# Tuning an antibody against a ribonuclease P protein

The target is the ribonuclease P protein component from Anaerococcus: MEKRISLRKDLDFQRVYKKNKAFYNRDFTVLIKNNGLNHPRFGITISKKIGKANQRNSLKRKLREILRLNYASINGVDIVIIPKKHTTDFTYDKLKKSLGHVLSKAFKKNIVYYDK

The starting binder is an antibody Fv: VH: EVQLVQSGAEVKKPGSSVKVSCKASGGTFSDDTISWVRQAPGQGLEWMGAIIPLFGVTNYAQKFQGRVTITADESTSTAYMELSSLRSEDTAVYYCARSDESPEELQYWGQGTLVTVSS VL: NFMLTQPHSVSESPGKTVTISCTRSSGSIGEADVQWYQQRPGSAPTTVIYENTIRKSGVPDRFSGSIDSSSNSASLTISGLKTEDEADYYCQSFDYDVNAVVFGGGTKLTVL

Backbone model:
């Protein structure tokens, strides 16, 4: 996932945590905040409680790929993705479908659009 | 072992505010969700809202939006619920409850705090 | 925005079986997990069933939970009823459209 569309600094994560809107489905918590940029920034927070390091890294890699391929062209929002522990067993396609579902809910409640 | 210990009973006047505390021990406080649920005498359970302390994320039931504030202090492993503009129908036992990650399940319950609102 | 409807009360004799229903008013019961809580007078609720069917540790195997998508409902079944099972029982689910916990109205179980 490109550095430009990634939340990388702890301060940027903390800004989202302090003031956001939260959306849930069975598999994910999604925090969303307008960022004032012309592009999105994505962060992924995975609790150490939800699996072994290799499982967490595999999950993170799949989620990054989904975000890069499908959501890189949306407008200026910061989004933090927080998977629940049972998602460590999900296939890429199951993750993509479920993440798409919760992101769709988050986008309806915020001014989010694809910028071509 | 996970335990939740709440502050003691309170008697309040209409129009005032109450702040109930919920101290967690055992497990990790910041990784869990703390919910607040109330029960009026002889009535059912009513969810008020929740906080995930690690992320600072709050959710409030629409009925309580604008009157309830839920906060957490990670240094003391304590969650707080403050309810303002109290009315007689706010007389209830207020429970805190703890769950894994998000507010979908209420796994462990505090002992409850009776708040009586009377003139 | 959905509601969970439970019978107000149920009663049955010791040794018999009772089933407490929990019907979801809109959307599918399968959209979120259903929990069941037991509350004895003067006490905080305690979890009996979570994730639709899983018994909490220490809960006797005579307690079981189920989901019926055709009636859009969840059920708590208690076999071999004992007098100590006399309590209020609440079902609970989650409304992902408004990000809120939803409780059923509660069912008073009397063991006669």
């Amino acid at each position: 996932m490109e550095k430009r569309i990634s939340l990388r600094k702890d301060l940027d994560f903390q800004r989202v945590y302090k003031k956001n809107k939260a959306f849930y489905n069975r598999d994910f918590t999604v925090l969303i905040k307008n960022n004032g940029l012309n592009h999105p920034r994505f962060g992924i927070t995975i609790s150490k409680k939800i699996g072994k390091a290799n499982q967490r890294n595999s999950l993170k890699r799949k989620l990054r790929e989904i975000l890069r391929l499908n959501y890189a062209s949306i407008n200026g929002v910061d989004i933090v993705i927080i998977p629940k522990k049972h998602t460590t067993d999900f296939t890429y396609d199951k993750l993509k479908k479920s993440l798409g579902h919760v992101l769709s809910k988050a986008f309806k409640k915020n001014i989010v659009y694809y910028d071509k | 072992e996970v335990q939740l210990v709440q502050s003691g009973a309170e008697v309040k006047k209409p129009g005032s505010s109450v702040k109930v505390s919920c101290k967690a021990s055992g497990g990790t406080f910041s990784d869990d969700t703390i919910s607040w649920v109330r029960q009026a005498p002889g009535q059912g359970l009513e969810w008020m809202g929740a906080i995930i302390p690690l992320f600072g994320v709050t959710n409030y039931a629409q009925k309580f939006q604008g009157r309830v504030t839920i906060t957490a202090d990670e240094s003391t492993s304590t969650a707080y619920m403050e309810l303002s503009s109290l009315r007689s129908e706010d007389t209830a036992v207020y429970y805190c409850a703890r769950s894994d990650e998000s507010p979908e399940e209420l796994q462990y319950w505090g002992q409850g705090t009776l708040v009586t609102v009377s003139s | 925005n959905f509601m969970l409807t439970q019978p107000h009360s149920v009663s049955e004799s010791p040794g018999k079986t009772v089933t407490i229903s929990c019907t979801r008013s809109s959307g599918s019961i399968g959209e979120a997990d259903v929990q069941w809580y037991q509350q004895r007078p003067g006490s905080a609720p305690t979890t009996v069933i979570y994730e639709n069917t899983i018994r909490k540790s220490g809960v006797p195997d005579r307690f079981s939970g189920s989901i019926d998508s055709s009636s859009n409902s969840a059920s708590l079944t208690i076999s071999g009823l004992k007098t100590e099972d006399e309590a209020d029982y609440y079902c609970q689910s989650f409304d992902y459209d408004v990000n809120a916990v939803v409780f059923g109205g509660g069912t008073k179980l009397t063991v006669l």

HC and LC mark the antibody's heavy and light chains, and numbering runs sequentially along each chain shown. All structures and effects described here are computed from models of the binding interface, not measured.

At the site, the target's strands present Tyr24, Leu31, Thr45 and Ile82, while its loops and helices add the positive charges of Arg26, Lys49, Lys84, Lys85 and Lys105. The starting antibody meets the strands with residues such as HC Phe55 and HC Val57, and several of the charges with acidic side chains. Each variant is made from, and compared with, the best design so far, called the parent.

## Around target Tyr24 and Lys84

Is HC isoleucine 52 to valine beneficial, detrimental or neutral?

Prediction: Detrimental. In CDR-H2, the isoleucine only grazes target Tyr24. Valine is one carbon smaller, and the variant cannot be placed reliably on the target. So faint a contact does not readily explain the loss, though the isoleucine may help support its loop.

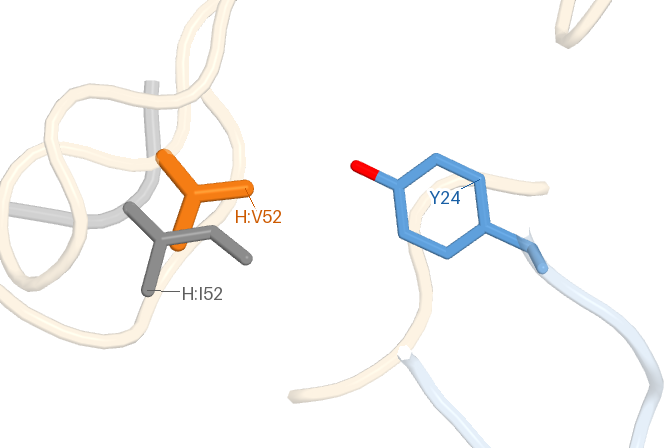
HC isoleucine 52 to valine, with the old side chain in gray, the new one in orange and target Tyr24 in blue. These views use one predicted model apiece and draw its polar contacts as dashes; the description keeps to bonds found in a majority of the models.

After HC glutamate 104 to aspartate, how does the antibody compare with its parent?

Prediction: It binds worse. This CDR-H3 glutamate forms a salt bridge with target Lys84, whereas the aspartate variant yields no dependable bound structure. The charge is preserved, so the shorter side chain may lack the necessary reach.

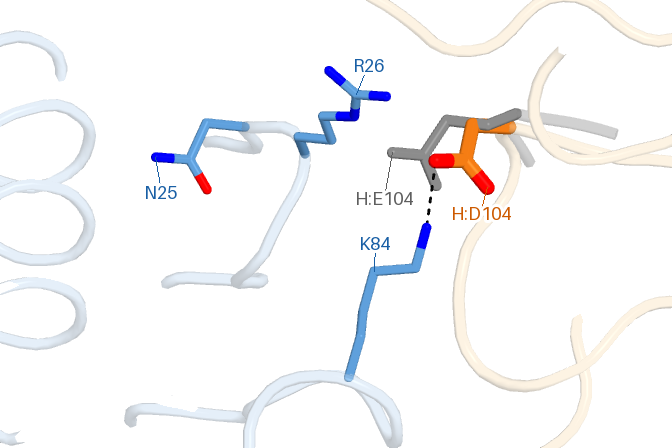
HC glutamate 104 to aspartate, with target Asn25, Arg26 and Lys84.

What does LC tyrosine 96 to glutamine do to binding?

Prediction: It weakens binding. From CDR-L3, the tyrosine lies against target Tyr24, Asn25 and Arg26, and its backbone hydrogen-bonds to target Lys105. With glutamine, the binding arrangement becomes uncertain. A flexible amide probably cannot replace the ring's broad packing surface.

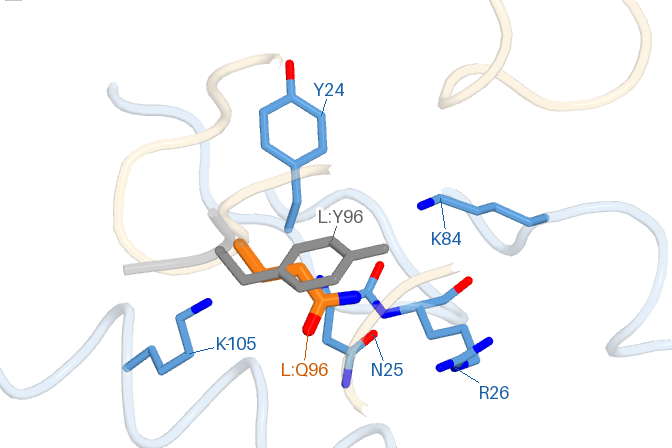
LC tyrosine 96 to glutamine, overlaid on the parent's pose, with target Tyr24, Asn25, Arg26 and Lys105.

Does HC proline 103 to methionine make a stronger binder or a weaker one?

Prediction: A weaker one. The proline, in CDR-H3, rests on target Tyr24, but methionine's contacts cannot be assigned with confidence. Proline both restrains a backbone and sits well against aromatic rings, and a long, flexible replacement may sacrifice both advantages.

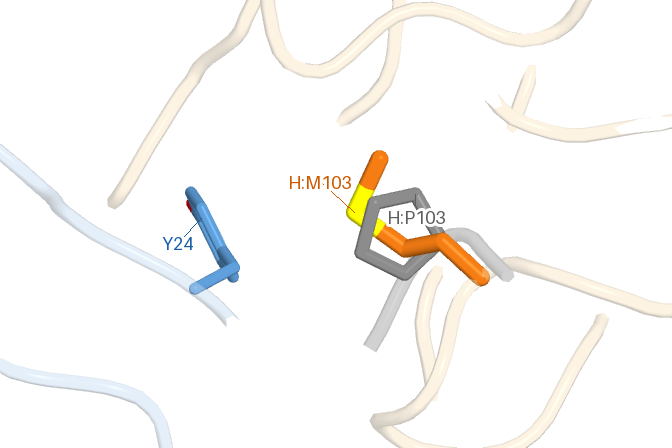
HC proline 103 to methionine, with target Tyr24.

Which label fits LC tyrosine 96 to proline: beneficial, detrimental or neutral?

Prediction: Detrimental. The parent's packing along target Tyr24 to Arg26 gives way to an unresolved interface. Proline offers less surface than tyrosine, and its constrained backbone might also disturb the hydrogen bond to target Lys105.

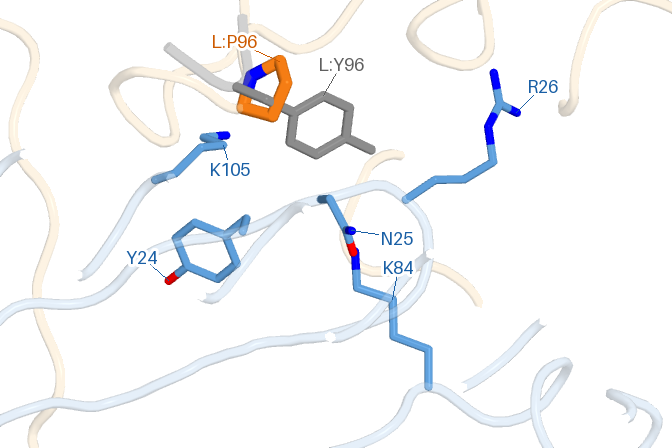
LC tyrosine 96 to proline, overlaid on the parent's pose, with target Tyr24, Asn25, Arg26 and Lys105.

How does binding compare with the parent's after HC glutamate 104 to glutamine?

Prediction: It is worse. Glutamine has about the same length but no charge for a salt bridge to target Lys84, and no convincing complex emerges. Taken with the aspartate result, this suggests that the position needs both charge and reach.

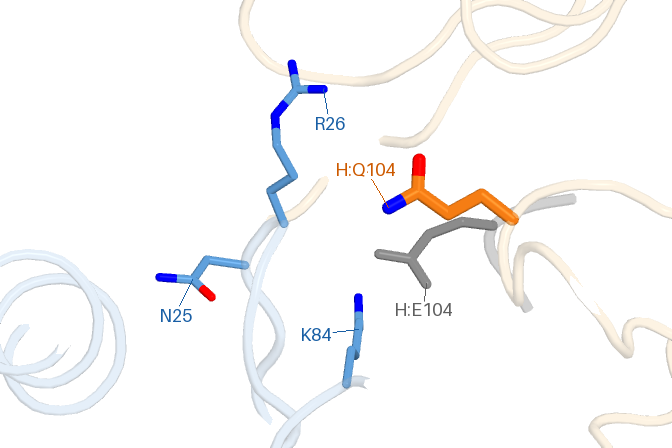
HC glutamate 104 to glutamine, overlaid on the parent's pose, with target Asn25, Arg26 and Lys84.

What happens to binding with LC tyrosine 96 to valine?

Prediction: It weakens. Tyrosine spans target Tyr24, Asn25 and Arg26, while the valine variant's placement is in doubt. Glutamine, proline and valine all fall short, which points to a need for the large aromatic side chain. The starting design remains the parent.

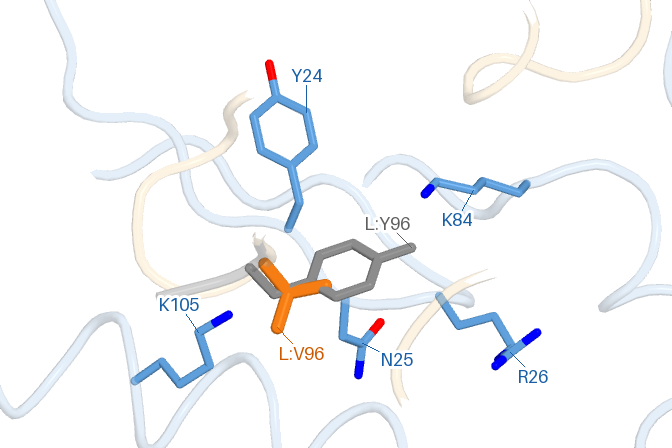
LC tyrosine 96 to valine, overlaid on the parent's pose, with target Tyr24, Asn25, Arg26 and Lys105.

## CDR-L3 beside target Ala22

Is the variant with LC asparagine 99 to aspartate a stronger binder or a weaker one?

Prediction: A far stronger one. Asparagine hydrogen-bonds to the backbone of target Ala22 and leans on target Tyr24. Aspartate instead bonds to the backbone of target Tyr24, packs against target Phe23 and Tyr24, and forms a salt bridge with target Lys105. Elsewhere, HC Val57 gains contact with target Tyr17, Lys21 and Ala22.

The two side chains are nearly the same size, so the likely benefit is a negative charge placed beside a lysine, perhaps helping the heavy chain settle too. This variant becomes the parent.

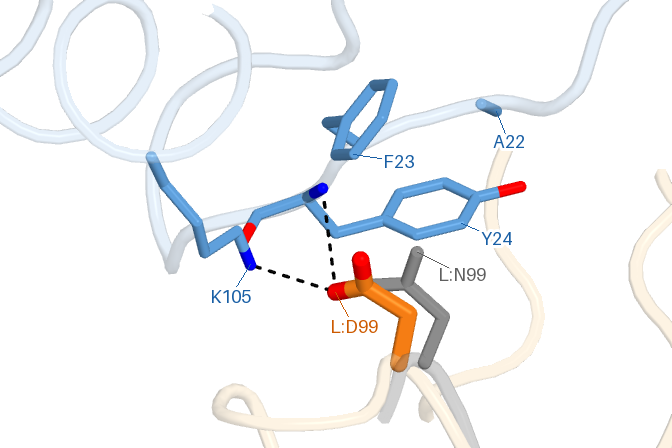
LC asparagine 99 to aspartate, with target Ala22, Phe23, Tyr24 and Lys105.

## Along CDR-H2

Would you call HC proline 53 to threonine beneficial, detrimental or neutral?

Prediction: Beneficial. Neither residue touches the target consistently, so contacts do not explain the gain. Releasing proline's backbone constraint might ease the loop that carries HC Phe55 and HC Val57. The substitution joins LC Asp99 in the parent.

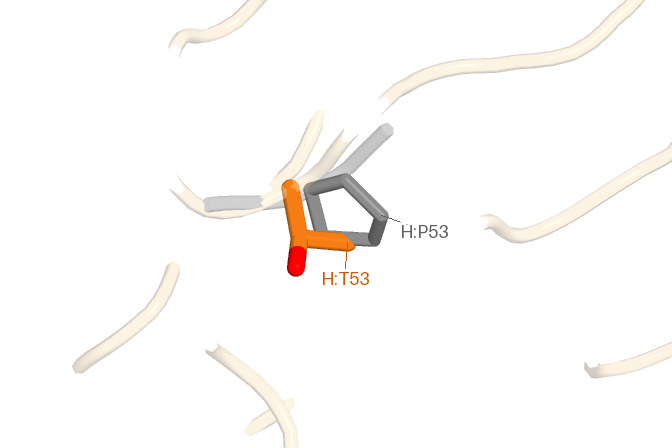
HC proline 53 to threonine, with no target residue near enough to show.

Following HC threonine 58 to alanine, how does the antibody compare with its parent?

Prediction: It binds better. Both residues merely brush target Asn20 and Lys21, but LC Asp99 now gains a salt bridge to that lysine. The smaller side chain may allow a local adjustment that brings the charges together. This substitution is also carried forward.

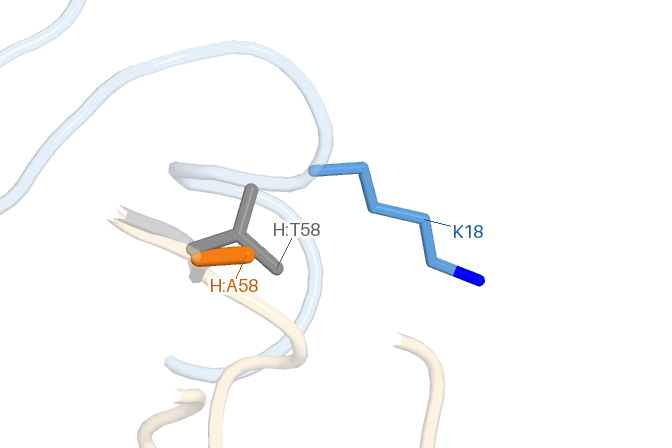
HC threonine 58 to alanine, with target Lys18.

## The margins of CDR-L3 and CDR-H1

What does LC alanine 100 to isoleucine do to binding?

Prediction: Nothing notable. Although it adjoins LC Asp99, this position makes no lasting target contact with either side chain. The added hydrophobic bulk apparently finds no target surface to cover, and the parent keeps alanine.

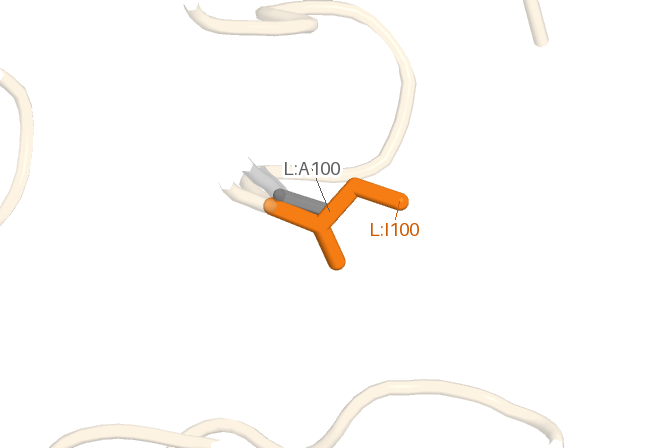
LC alanine 100 to isoleucine, with no target residue near enough to show.

Does HC threonine 28 to isoleucine give a stronger binder or a weaker one?

Prediction: Neither, as it binds about equally. In the parent, this CDR-H1 threonine only skims target Lys49, and isoleucine holds no steady contact. That light touch seems to contribute little. Threonine stays.

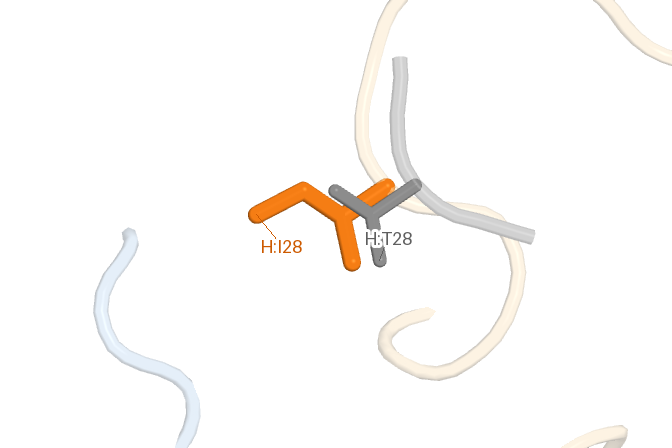
HC threonine 28 to isoleucine, with no target residue in close range.

## Along CDR-H3

Is HC glutamine 107 to aspartate beneficial, detrimental or neutral?

Prediction: Neutral. Neither side chain engages the target steadily. Elsewhere, target Lys49 trades its salt bridge with HC Asp32 for one with HC Asp31, plausibly an even exchange. Extra negative charge without a partner seems to offer little, and the parent is unchanged.

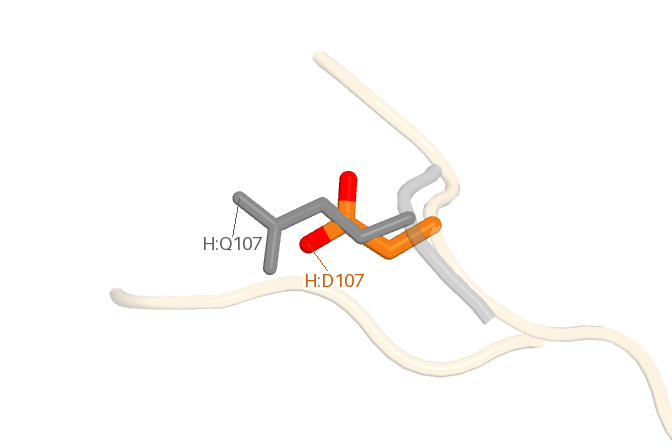
HC glutamine 107 to aspartate, with no target residue near enough to show.

With HC glutamate 101 to leucine, how does binding compare with the parent's?

Prediction: It is comparable. The parent's glutamate packs against target Ile82, while leucine lies against target Lys84. LC Glu51 gains a salt bridge to target Lys85, but LC Asp99 loses its bridge to target Lys21. These shifts may cancel, and the substitution is not kept.

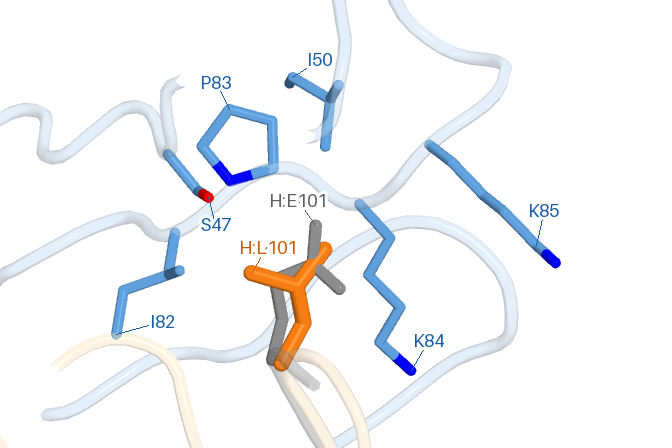
HC glutamate 101 to leucine, with target Ser47, Ile50, Ile82, Pro83, Lys84 and Lys85.

## The whole interface

The best design combines LC asparagine 99 to aspartate, HC proline 53 to threonine and HC threonine 58 to alanine. It is predicted to bind far better than the start, and its interface is modelled with confidence.

Its sequence is: VH: EVQLVQSGAEVKKPGSSVKVSCKASGGTFSDDTISWVRQAPGQGLEWMGAIITLFGVANYAQKFQGRVTITADESTSTAYMELSSLRSEDTAVYYCARSDESPEELQYWGQGTLVTVSS VL: NFMLTQPHSVSESPGKTVTISCTRSSGSIGEADVQWYQQRPGSAPTTVIYENTIRKSGVPDRFSGSIDSSSNSASLTISGLKTEDEADYYCQSFDYDVDAVVFGGGTKLTVL

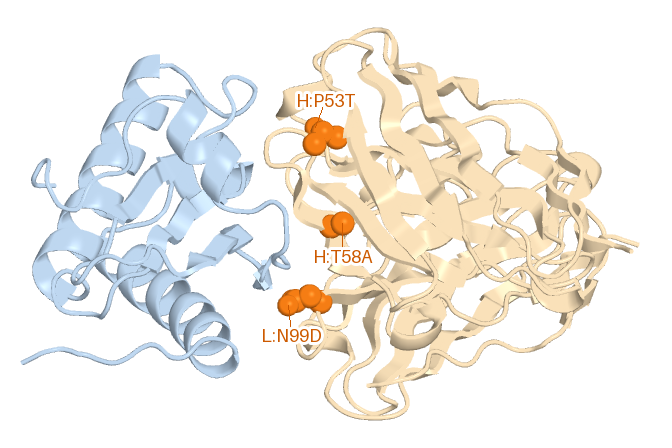
The final complex, with the target in pale blue, the antibody in pale orange and the side chains that differ from the start as orange spheres.

What, then, does this target want? The predictions favor close packing across its strands, with acidic residues positioned to meet particular positive charges. Around target Tyr24, they favor an aromatic ring at LC 96 and proline at HC 103. Hydrophobic HC Phe55 and HC Val57 cover the patch around target Leu31, although no variant tests them.

Among the charges, the predictions favor aspartate at LC 99 for target Lys21 and Lys105, and the longer glutamate at HC 104 for target Lys84. LC Asp33 and HC Asp32, also untested, pair with target Arg26 and Lys49 respectively. In CDR-H2, isoleucine at HC 52, threonine at HC 53 and alanine at HC 58 are preferred, probably for indirect reasons.

The changes to avoid are shortening or neutralizing HC Glu104, trimming HC Ile52, and giving up the rings of LC Tyr96 or HC Pro103. Little predicted benefit comes from adding bulk or charge where no target residue is there to meet it.